Target, Rieske domain-containing protein: MMPEWLDVGAETDIPLRGARTVKVAGGEEIALFRTGAGTVYALVNACPHKAGPLSQGIVHGDSVTCPLHNWVISLATGEAQGADKGCTPTIPLRVASGRVLICRQSTLGLAA

Starting nanobody (VHH), numbered sequentially along the chain: EVQLVESGGGVVQPGGSLRLSCAASGFPLEYNALYWYRQAAGIERELIARINRGYPPAYVDSVKGRFTISRDNSENTMYLQMNSLRAEDTGLYYCAKVSPYSTPYYPVYIWGQGTLVTVSS

Backbone model:
């Protein structure tokens, strides 16, 4: 099965060291992050600890610190630092011609 | 060491039910997103369901209403209840977790060995 890619906006619409969100059908919100180095990542917008909105966290390096209880989440893997080893879903993405494309199959919330 | 072990597969008639288990070790299931994939012969693995914190479980449309993820954190085990099974549900079923070696461009997963579900018809 070939991946279906969804265009979710311009790379430059994501603030450096920040995030924007997109909603997908089925109720999940995806956070799109852009690091200081310009790398784009996509995660389900919920900290694995208590579901804090990662999009409102502090982006530093390739990580985001959740605003609720300061868990540090890797943007590349969705894994939390620390003994508990929590993990939130990542969404595969590509950047093509300045556009951010996310894997539709990985969002599950979109109509097939 | 992170490990996932699926069980509960078997042969059922159309309309039947099965419950699959995914026993996790090496990490607390409660704080980790987990996935169910399936693979029919000759096809790439298909993501069919996901469970994580902050949202209800998510399902691909072809199984929504028929399949239900649950988990038992005290047993560190995820389940997939499969009802109203159809011939097209036949395949190898895997649970998965994102690997720490994953990148945004090539996701890498830790997989179980799979459990075979055959719907005879």
């Amino acid at each position: 099965m070939m991946p279906e890619w969804l265009d979710v906006g311009a790379e430059t619409d994501i603030p450096l060291r920040g995030a924007r969100t997109v909603k997908v059908a089925g109720g999940e919100e995806i956070a799109l992050f852009r690091t200081g180095a310009g790398t784009v990542y996509a995660l389900v917008n919920a900290c694995p600890h208590k579901a804090g909105p990662l999009s409102q966290g502090i982006v530093h390096g390739d990580s985001v610190t959740c605003p609720l209880h300061n868990w540090v989440i890797s943007l590349a893997t969705g894994e939390a630092q620390g003994a508990d080893k929590g993990c939130t879903p990542t969404i595969p993405l590509r950047v093509a011609s300045g556009r951010v494309l996310i894997c539709r199959q990985s969002t599950l919330g979109l109509a097939a | 060491e992170v490990q996932l072990v699926e069980s509960g597969g078997g042969v059922v008639q159309p309309g039947g039910s099965l419950r699959l288990s995914c026993a996790a070790s090496g990490f607390p299931l409660e704080y980790n997103a987990l996935y169910w994939y399936r693979q029919a012969a000759g096809i790439e693995r298909e993501l069919i369901a996901r469970i994580n914190r902050g949202y209800p479980p998510a399902y691909v449309d072809s199984v929504k209403g028929r399949f239900t993820i649950s988990r038992d954190n005290s047993e560190n085990t995820m389940y997939l209840q499969m009802n109203s099974l159809r011939a097209e549900d036949t395949g190898l079923y895997y649970c998965a977790k994102v690997s720490p070696y994953s990148t945004p461009y090539y996701p890498v997963y830790i997989w179980g060995q799979g459990t075979l579900v055959t719907v005879s018809s």

All structures and effects on binding described here are computed predictions, not measurements.

## Mutant 1: A33L, S99I, P104I

The model suggests that A33L in CDR1, with S99I and P104I in CDR3, leaves affinity lower than before. In the starting binder, A33 and P104 form backbone hydrogen bonds with target C87 and L93, respectively, while S99 only grazes the surface. Bulkier side chains may disturb these close approaches, but the mutant has no reliable pose to confirm it. The starting sequence remains the working design.

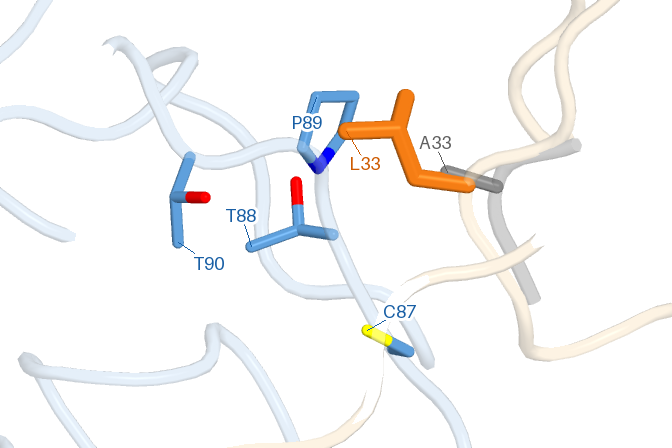
A33L laid onto the earlier pose near target C87, T88 and P89, with the old side chain gray, the new one orange and target residues blue. Only one of the repeated predictions is pictured each time, with dashes for its possible hydrogen bonds; the discussion ignores those that don't recur across predictions.

## Mutant 2: N32I, P100R

As a result of N32I in CDR1 and P100R in CDR3, predicted affinity increases. Isoleucine gives up the asparagine's hydrogen bonds to the backbone of target K85 and C87, and arginine finds no steady partner, so neither side chain explains the gain directly. The pose shifts, however: binder Y31 and A33 lose their backbone bonds to target C87, while binder N52 and Y55 gain bonds to the backbone of target C87 and A46, respectively. Both replacements are carried forward.

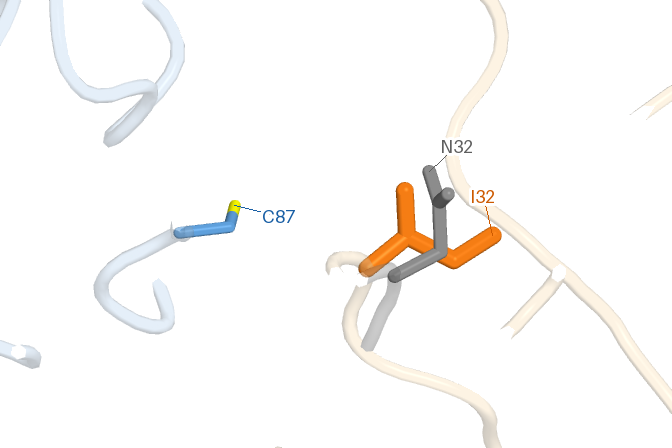
N32I beside target C87, with the old binder laid onto the new pose.

## Mutant 3: N52M, Y105V

N52M in CDR2 and Y105V in CDR3 greatly weaken modelled binding and are not kept. Binder N52 hydrogen-bonds to the backbone of target C87. Binder Y105 does the same with target V40 and lies against the strand residues L93 and R94. Neither new side chain can reproduce those bonds, which may be why no credible complex emerges.

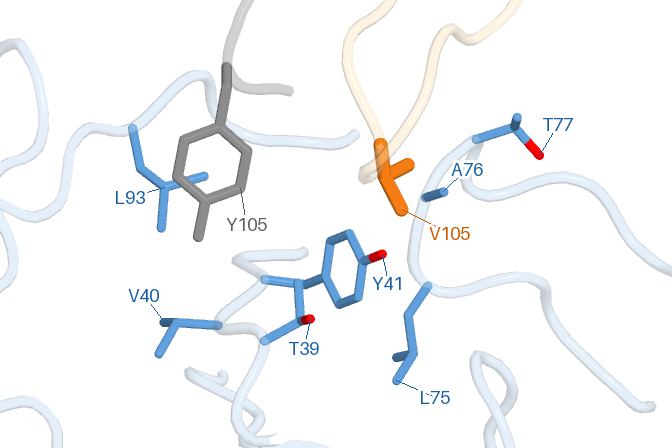
Y105V laid onto the earlier pose near target V40, Y41 and L93.

## Mutant 4: P56R, P104V, Y109R

The binder with P56R, P104V and Y109R is expected to bind far less avidly than the working design, which stands. P56 in CDR2 rests on target L110; in CDR3, P104 meets target A76 and Y109 brushes target P92. Removing two prolines may loosen the loops, and the arginines bring charge toward nonpolar partners, but the mutant's placement is too uncertain to separate these effects.

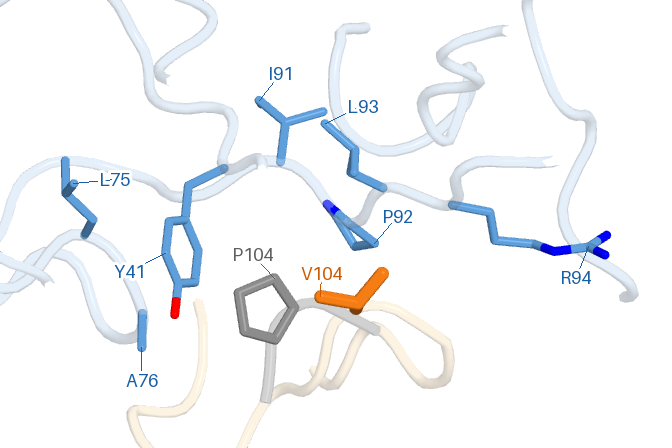
P104V with target Y41, A76 and L93.

## Mutant 5: Y55F, P104Q

The prediction for Y55F in CDR2 with P104Q in CDR3 is that binding goes up. Phenylalanine loses the tyrosine's hydrogen bonds but stays against target V44, A46, P48, T88 and P89. Glutamine keeps the backbone pairing with target L93, contacts target Y41 and T90, and adds hydrogen bonds to the target backbone at A42, L75 and A76. Its amide plausibly satisfies polar groups that proline cannot, although neither replacement is tested alone. Both enter the working design.

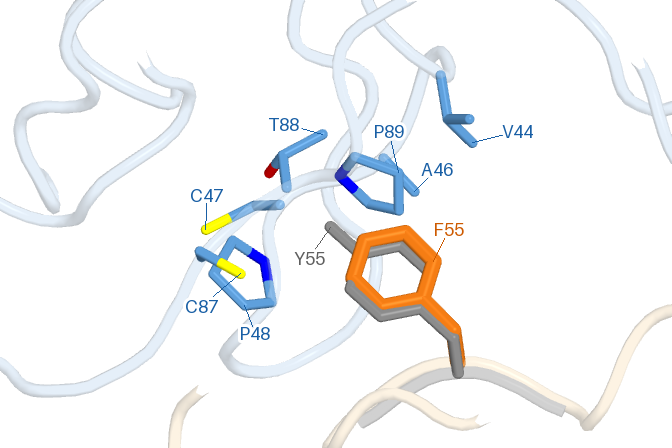
Y55F with target V44, A46, P48, T88 and P89.

## Mutant 6: N52R, Y105V

For N52R with Y105V, computed binding is much weakened relative to the working design, and the pair is dropped. Binder N52 now sits on target P89 as well as bonding to C87, in a space that may be too tight for arginine. Valine again lacks the reach and hydroxyl that link binder Y105 to target V40. The mutant's own contacts are unresolved.

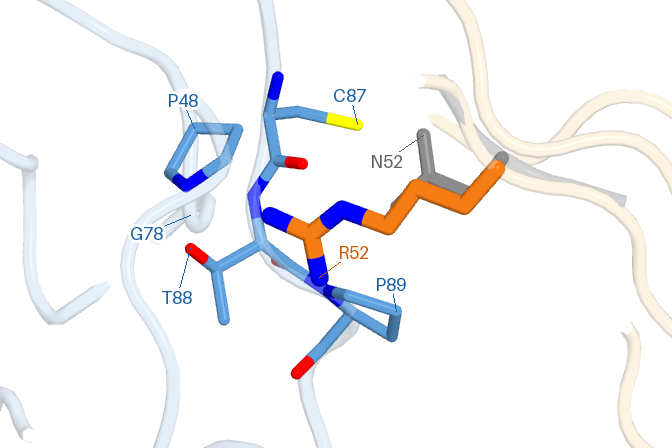
N52R laid onto the earlier pose near target C87, T88 and P89.

## Mutant 7: N52D, P56A

The model suggests that N52D and P56A, both in CDR2, leave affinity far lower than before, with no dependable pose. Aspartate matches asparagine in size, but it is charged and cannot donate a hydrogen bond to the backbone of target C87. Alanine removes the ring that leans on target L110. Either change could account for the loss, and neither is kept.

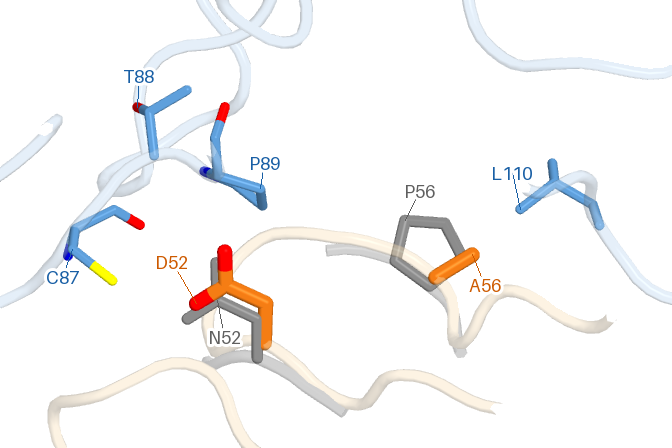
N52D and P56A laid onto the earlier pose near target C87, P89 and L110.

## Mutant 8: I32N, F55I, Y106K

As a result of I32N, F55I and Y106K, predicted affinity roughly holds. Isoleucine at binder position 55 keeps target A46, P48 and T88, trading V44 and P89 for C47, so an aromatic ring appears dispensable. Binder residue 32 remains marginal, and residue 106 in CDR3 has no lasting contact in either form. Elsewhere, new hydrogen bonds to the target backbone form as binder K64 releases target L110. The working design is unchanged.

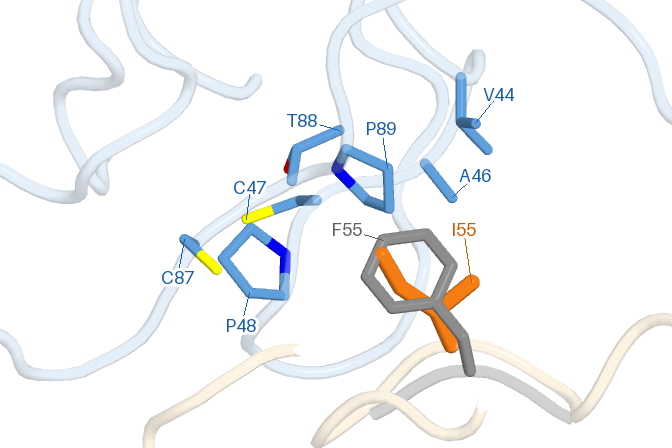
F55I with target V44, A46, C47, P48 and T88.

## Mutant 9: Y31Q, Y35M, Q104I

Y31Q and Y35M in CDR1, with Q104I in CDR3, sharply weaken predicted binding and are set aside. Binder Y31 covers target K85 and G86, whereas Y35 only skims target P89. Isoleucine at 104 cannot make the glutamine's side-chain hydrogen bonds. Losing those bonds along with the CDR1 ring contacts is a possible cause, though the model cannot place this mutant reliably.

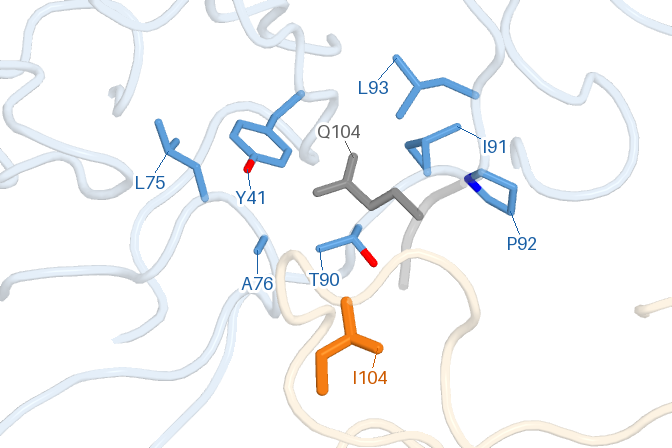
Q104I laid onto the earlier pose near target Y41, L75, A76 and L93.

## Mutant 10: I32S, P107N

The binder with I32S and P107N is expected to bind much less avidly than the working design, and is not retained. Binder I32 makes only glancing contact with target C87, while P107 in CDR3 lies against target P92. Asparagine would remove that proline-to-proline contact and free the loop backbone. With no settled pose, however, a contribution from serine cannot be excluded.

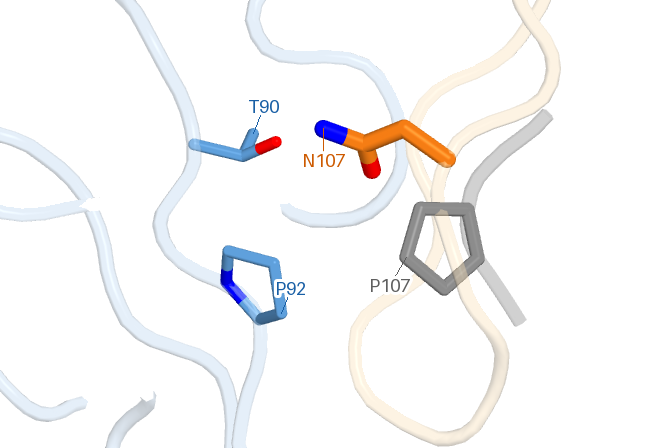
P107N with target T90 and P92.

## Mutant 11: F55L, P107T

The prediction for F55L with P107T is that binding goes steeply down, so the working design stands. Leucine remains hydrophobic but may fit the target patch around A46, P48 and T88 differently from phenylalanine. Threonine puts a polar group where binder P107 meets target P92. The binding geometry is uncertain, and the loss cannot be assigned to one site.

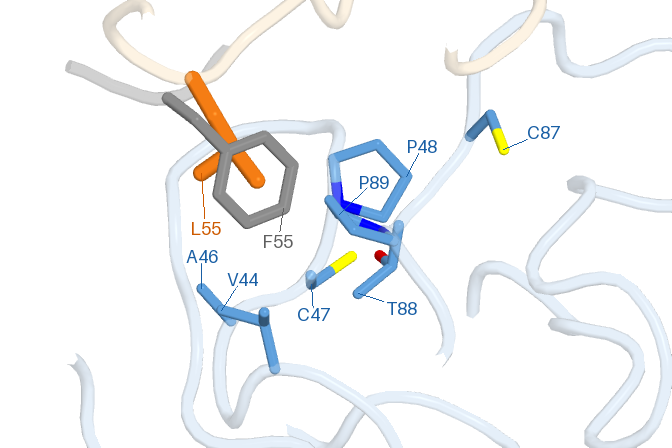
F55L with target V44, A46, P48, T88 and P89.

## Mutant 12: Y31N, F55E, Y105D

For Y31N, F55E and Y105D, computed binding is severely weakened relative to the working design. Each CDR loses an aromatic contact: with target K85 and G86, the patch around P48, and L93, respectively. Burying carboxylates against the latter two largely nonpolar surfaces is probably costly. No convincing complex is found, and the replacements are discarded.

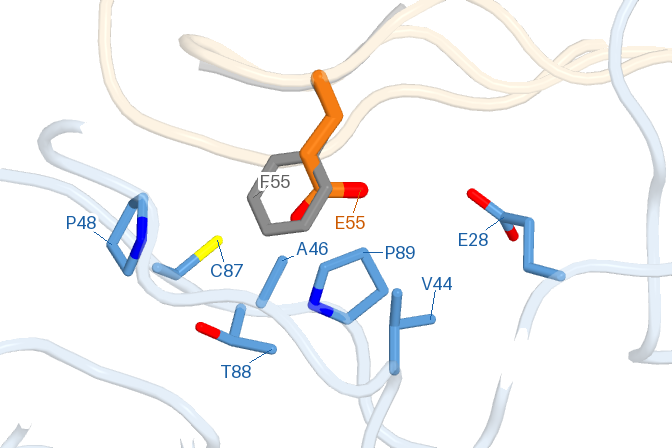
F55E laid onto the earlier pose near target V44, A46, P48 and P89.

## Mutant 13: R50Y, Y59R

The model suggests that R50Y and Y59R in CDR2 leave affinity much lower than before, and neither is adopted. Binder R50 forms a salt bridge with target E28, which tyrosine cannot replace. Binder Y59 pairs its backbone with target G109 and rests on A111. The mutant lacks a well-defined pose, but an arginine at 59 apparently does not substitute for one at 50.

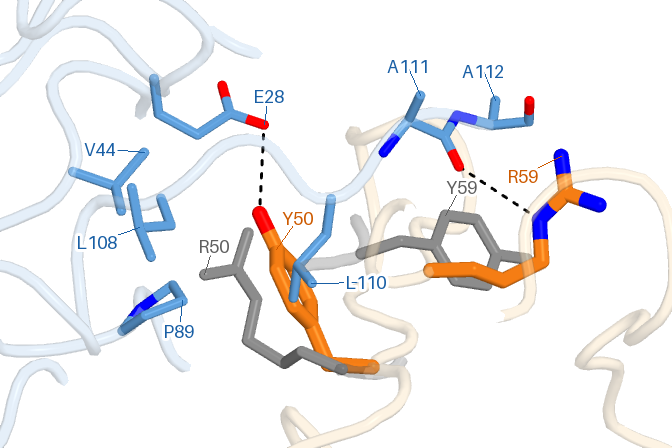
R50Y and Y59R with target E28, P89, L110 and A111.

## Mutant 14: F55I, R100P, Y106K

As a result of F55I, R100P and Y106K, predicted affinity increases, and all three join the working design. Binder I55 nestles against target A46, C47, P48 and T88, while CDR3 residues 100 and 106 have no steady contact before or after. Binder Y31 regains its backbone bond with target C87, and binder K64 loses its bond to target L110. Mutant 8 shares I55 and K106 without a gain, so the advantage depends on I32, P100 or both, perhaps through loop shape.

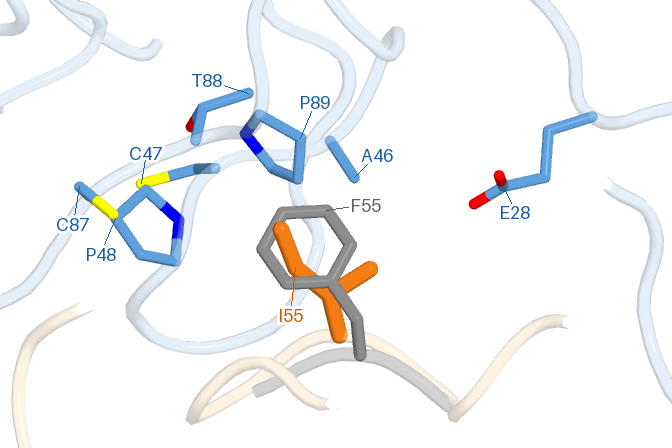
F55I with target A46, C47, P48 and T88.

## Mutant 15: R53L, Y105R

R53L in CDR2 and Y105R in CDR3 strongly weaken modelled binding and are dropped. Binder R53 is peripheral, just reaching target P48 and K85. Binder Y105, by contrast, lies along the target strand from L93 to V95 and bonds to the V40 backbone. Arginine there would remove the ring and set a positive charge beside target R94, a plausible penalty that the poorly determined pose cannot confirm.

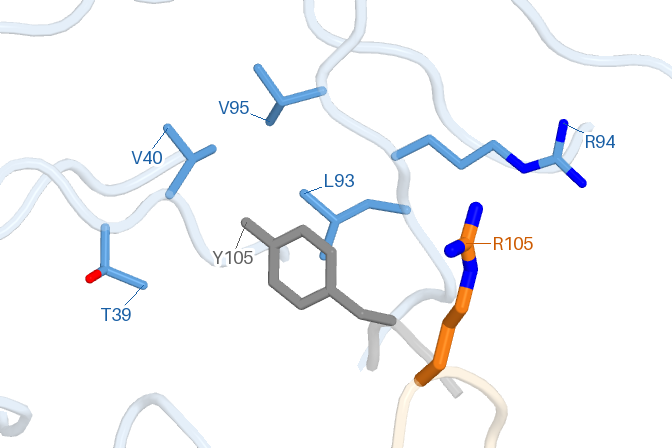
Y105R laid onto the earlier pose near target V40, L93, R94 and V95.

## Mutant 16: N52W, R53G

The binder with N52W and R53G is expected to bind far less avidly than the working design, which is retained. Tryptophan spreads across target V44, A46 to P48 and C87 to P89, but loses the hydrogen bond to C87; glycine makes no stable contact. Binder I55 leaves target A46 and T88 for A51, and binder P56 leaves target L110. The large ring seems to displace its neighbours from surface they already fill.

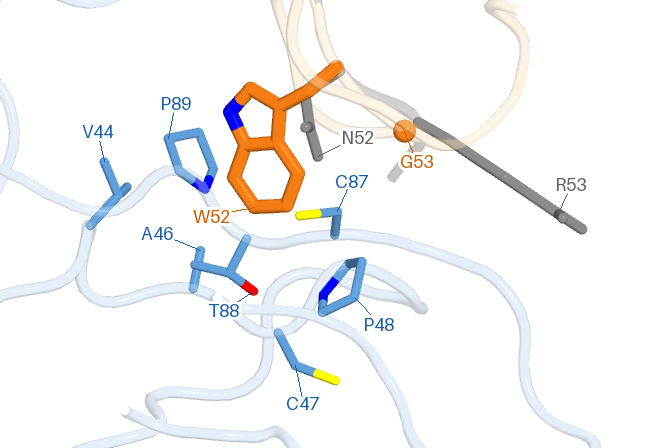
N52W and R53G with target A46, P48, C87 and P89.

## Mutant 17: Q104P, P107N, V108T

The prediction for Q104P, P107N and V108T, all in CDR3, is that binding goes down. Proline preserves the backbone pairing with target L93 but forfeits the bonds to target A42, L75 and A76. Binder N107 still touches target P92, and residue 108 remains without a steady partner. Binder Y105 also loses its hold on target V40 and R94, suggesting a less well seated loop. None is carried forward.

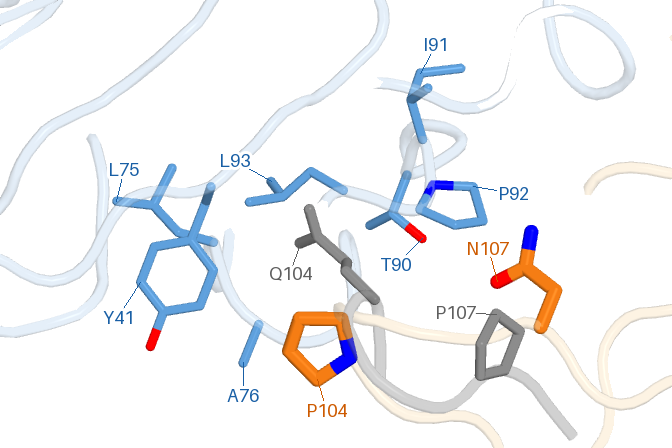
Q104P and P107N with target Y41, A76, P92 and L93.

## Mutant 18: I32Y, R53S, Q104P

For I32Y, R53S and Q104P, computed binding is essentially unchanged relative to the working design, which stays in place. Binder residues 32 and 53 remain at the fringe of the interface. Proline at 104 again sheds the glutamine's side-chain bonds while keeping the backbone pairing with target L93. The contacts show no clear compensation, so those side-chain bonds may matter less than they appear to.

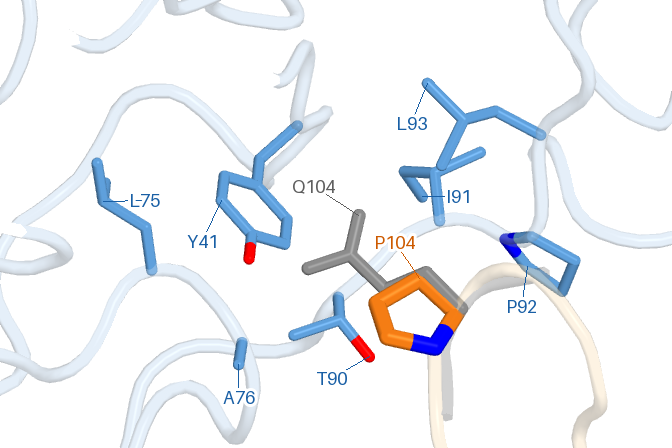
Q104P with target Y41, L75, A76 and L93.

## Final design and target preferences

Mutant 14 is the best design overall, with predicted binding far stronger than that of the start. Its net replacements are N32I, Y55I, P104Q and Y106K.

Final sequence: EVQLVESGGGVVQPGGSLRLSCAASGFPLEYIALYWYRQAAGIERELIARINRGIPPAYVDSVKGRFTISRDNSENTMYLQMNSLRAEDTGLYYCAKVSPYSTQYKPVYIWGQGTLVTVSS

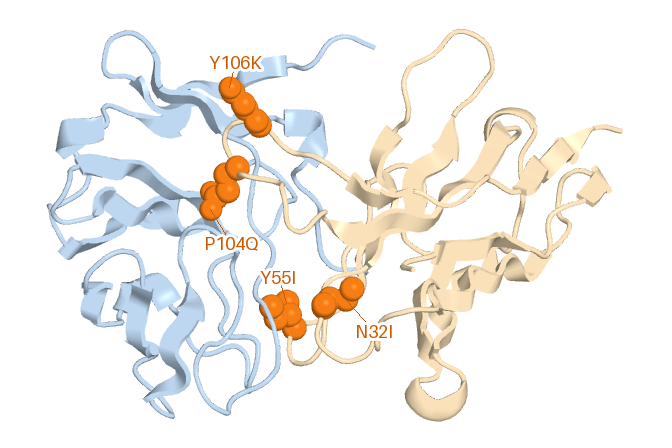
The final complex, with the target pale blue, the binder pale orange and side chains that differ from the start as orange spheres.

The predictions favor a binder that grips the target's loops with CDR2 and its strands with CDR3, although every mutant combines replacements and single-site preferences are inferred. In CDR2, they favor a positive R50 opposite target E28, a compact hydrogen-bond donor at N52, and a hydrophobic residue at 55, with isoleucine or phenylalanine both serving. Binder P56, A58 and Y59, with framework L47 and K64, cover the target between S106 and A111, while Y31 in CDR1 holds target K85 and C87.

In CDR3, they favor backbone pairing between residue 104 and target L93, with glutamine adding polar contacts and proline tolerated. Binder Y105 supplies both a ring and a hydroxyl, and P107 a rigid partner for target P92. Binder positions 32, 53, 100 and 106 make little contact in the final complex and accept some variation.

Predicted losses argue against bulk or charge at binder position 52, acid at 55, valine or isoleucine at 104, and removal of R50, Y105, P56 or P107.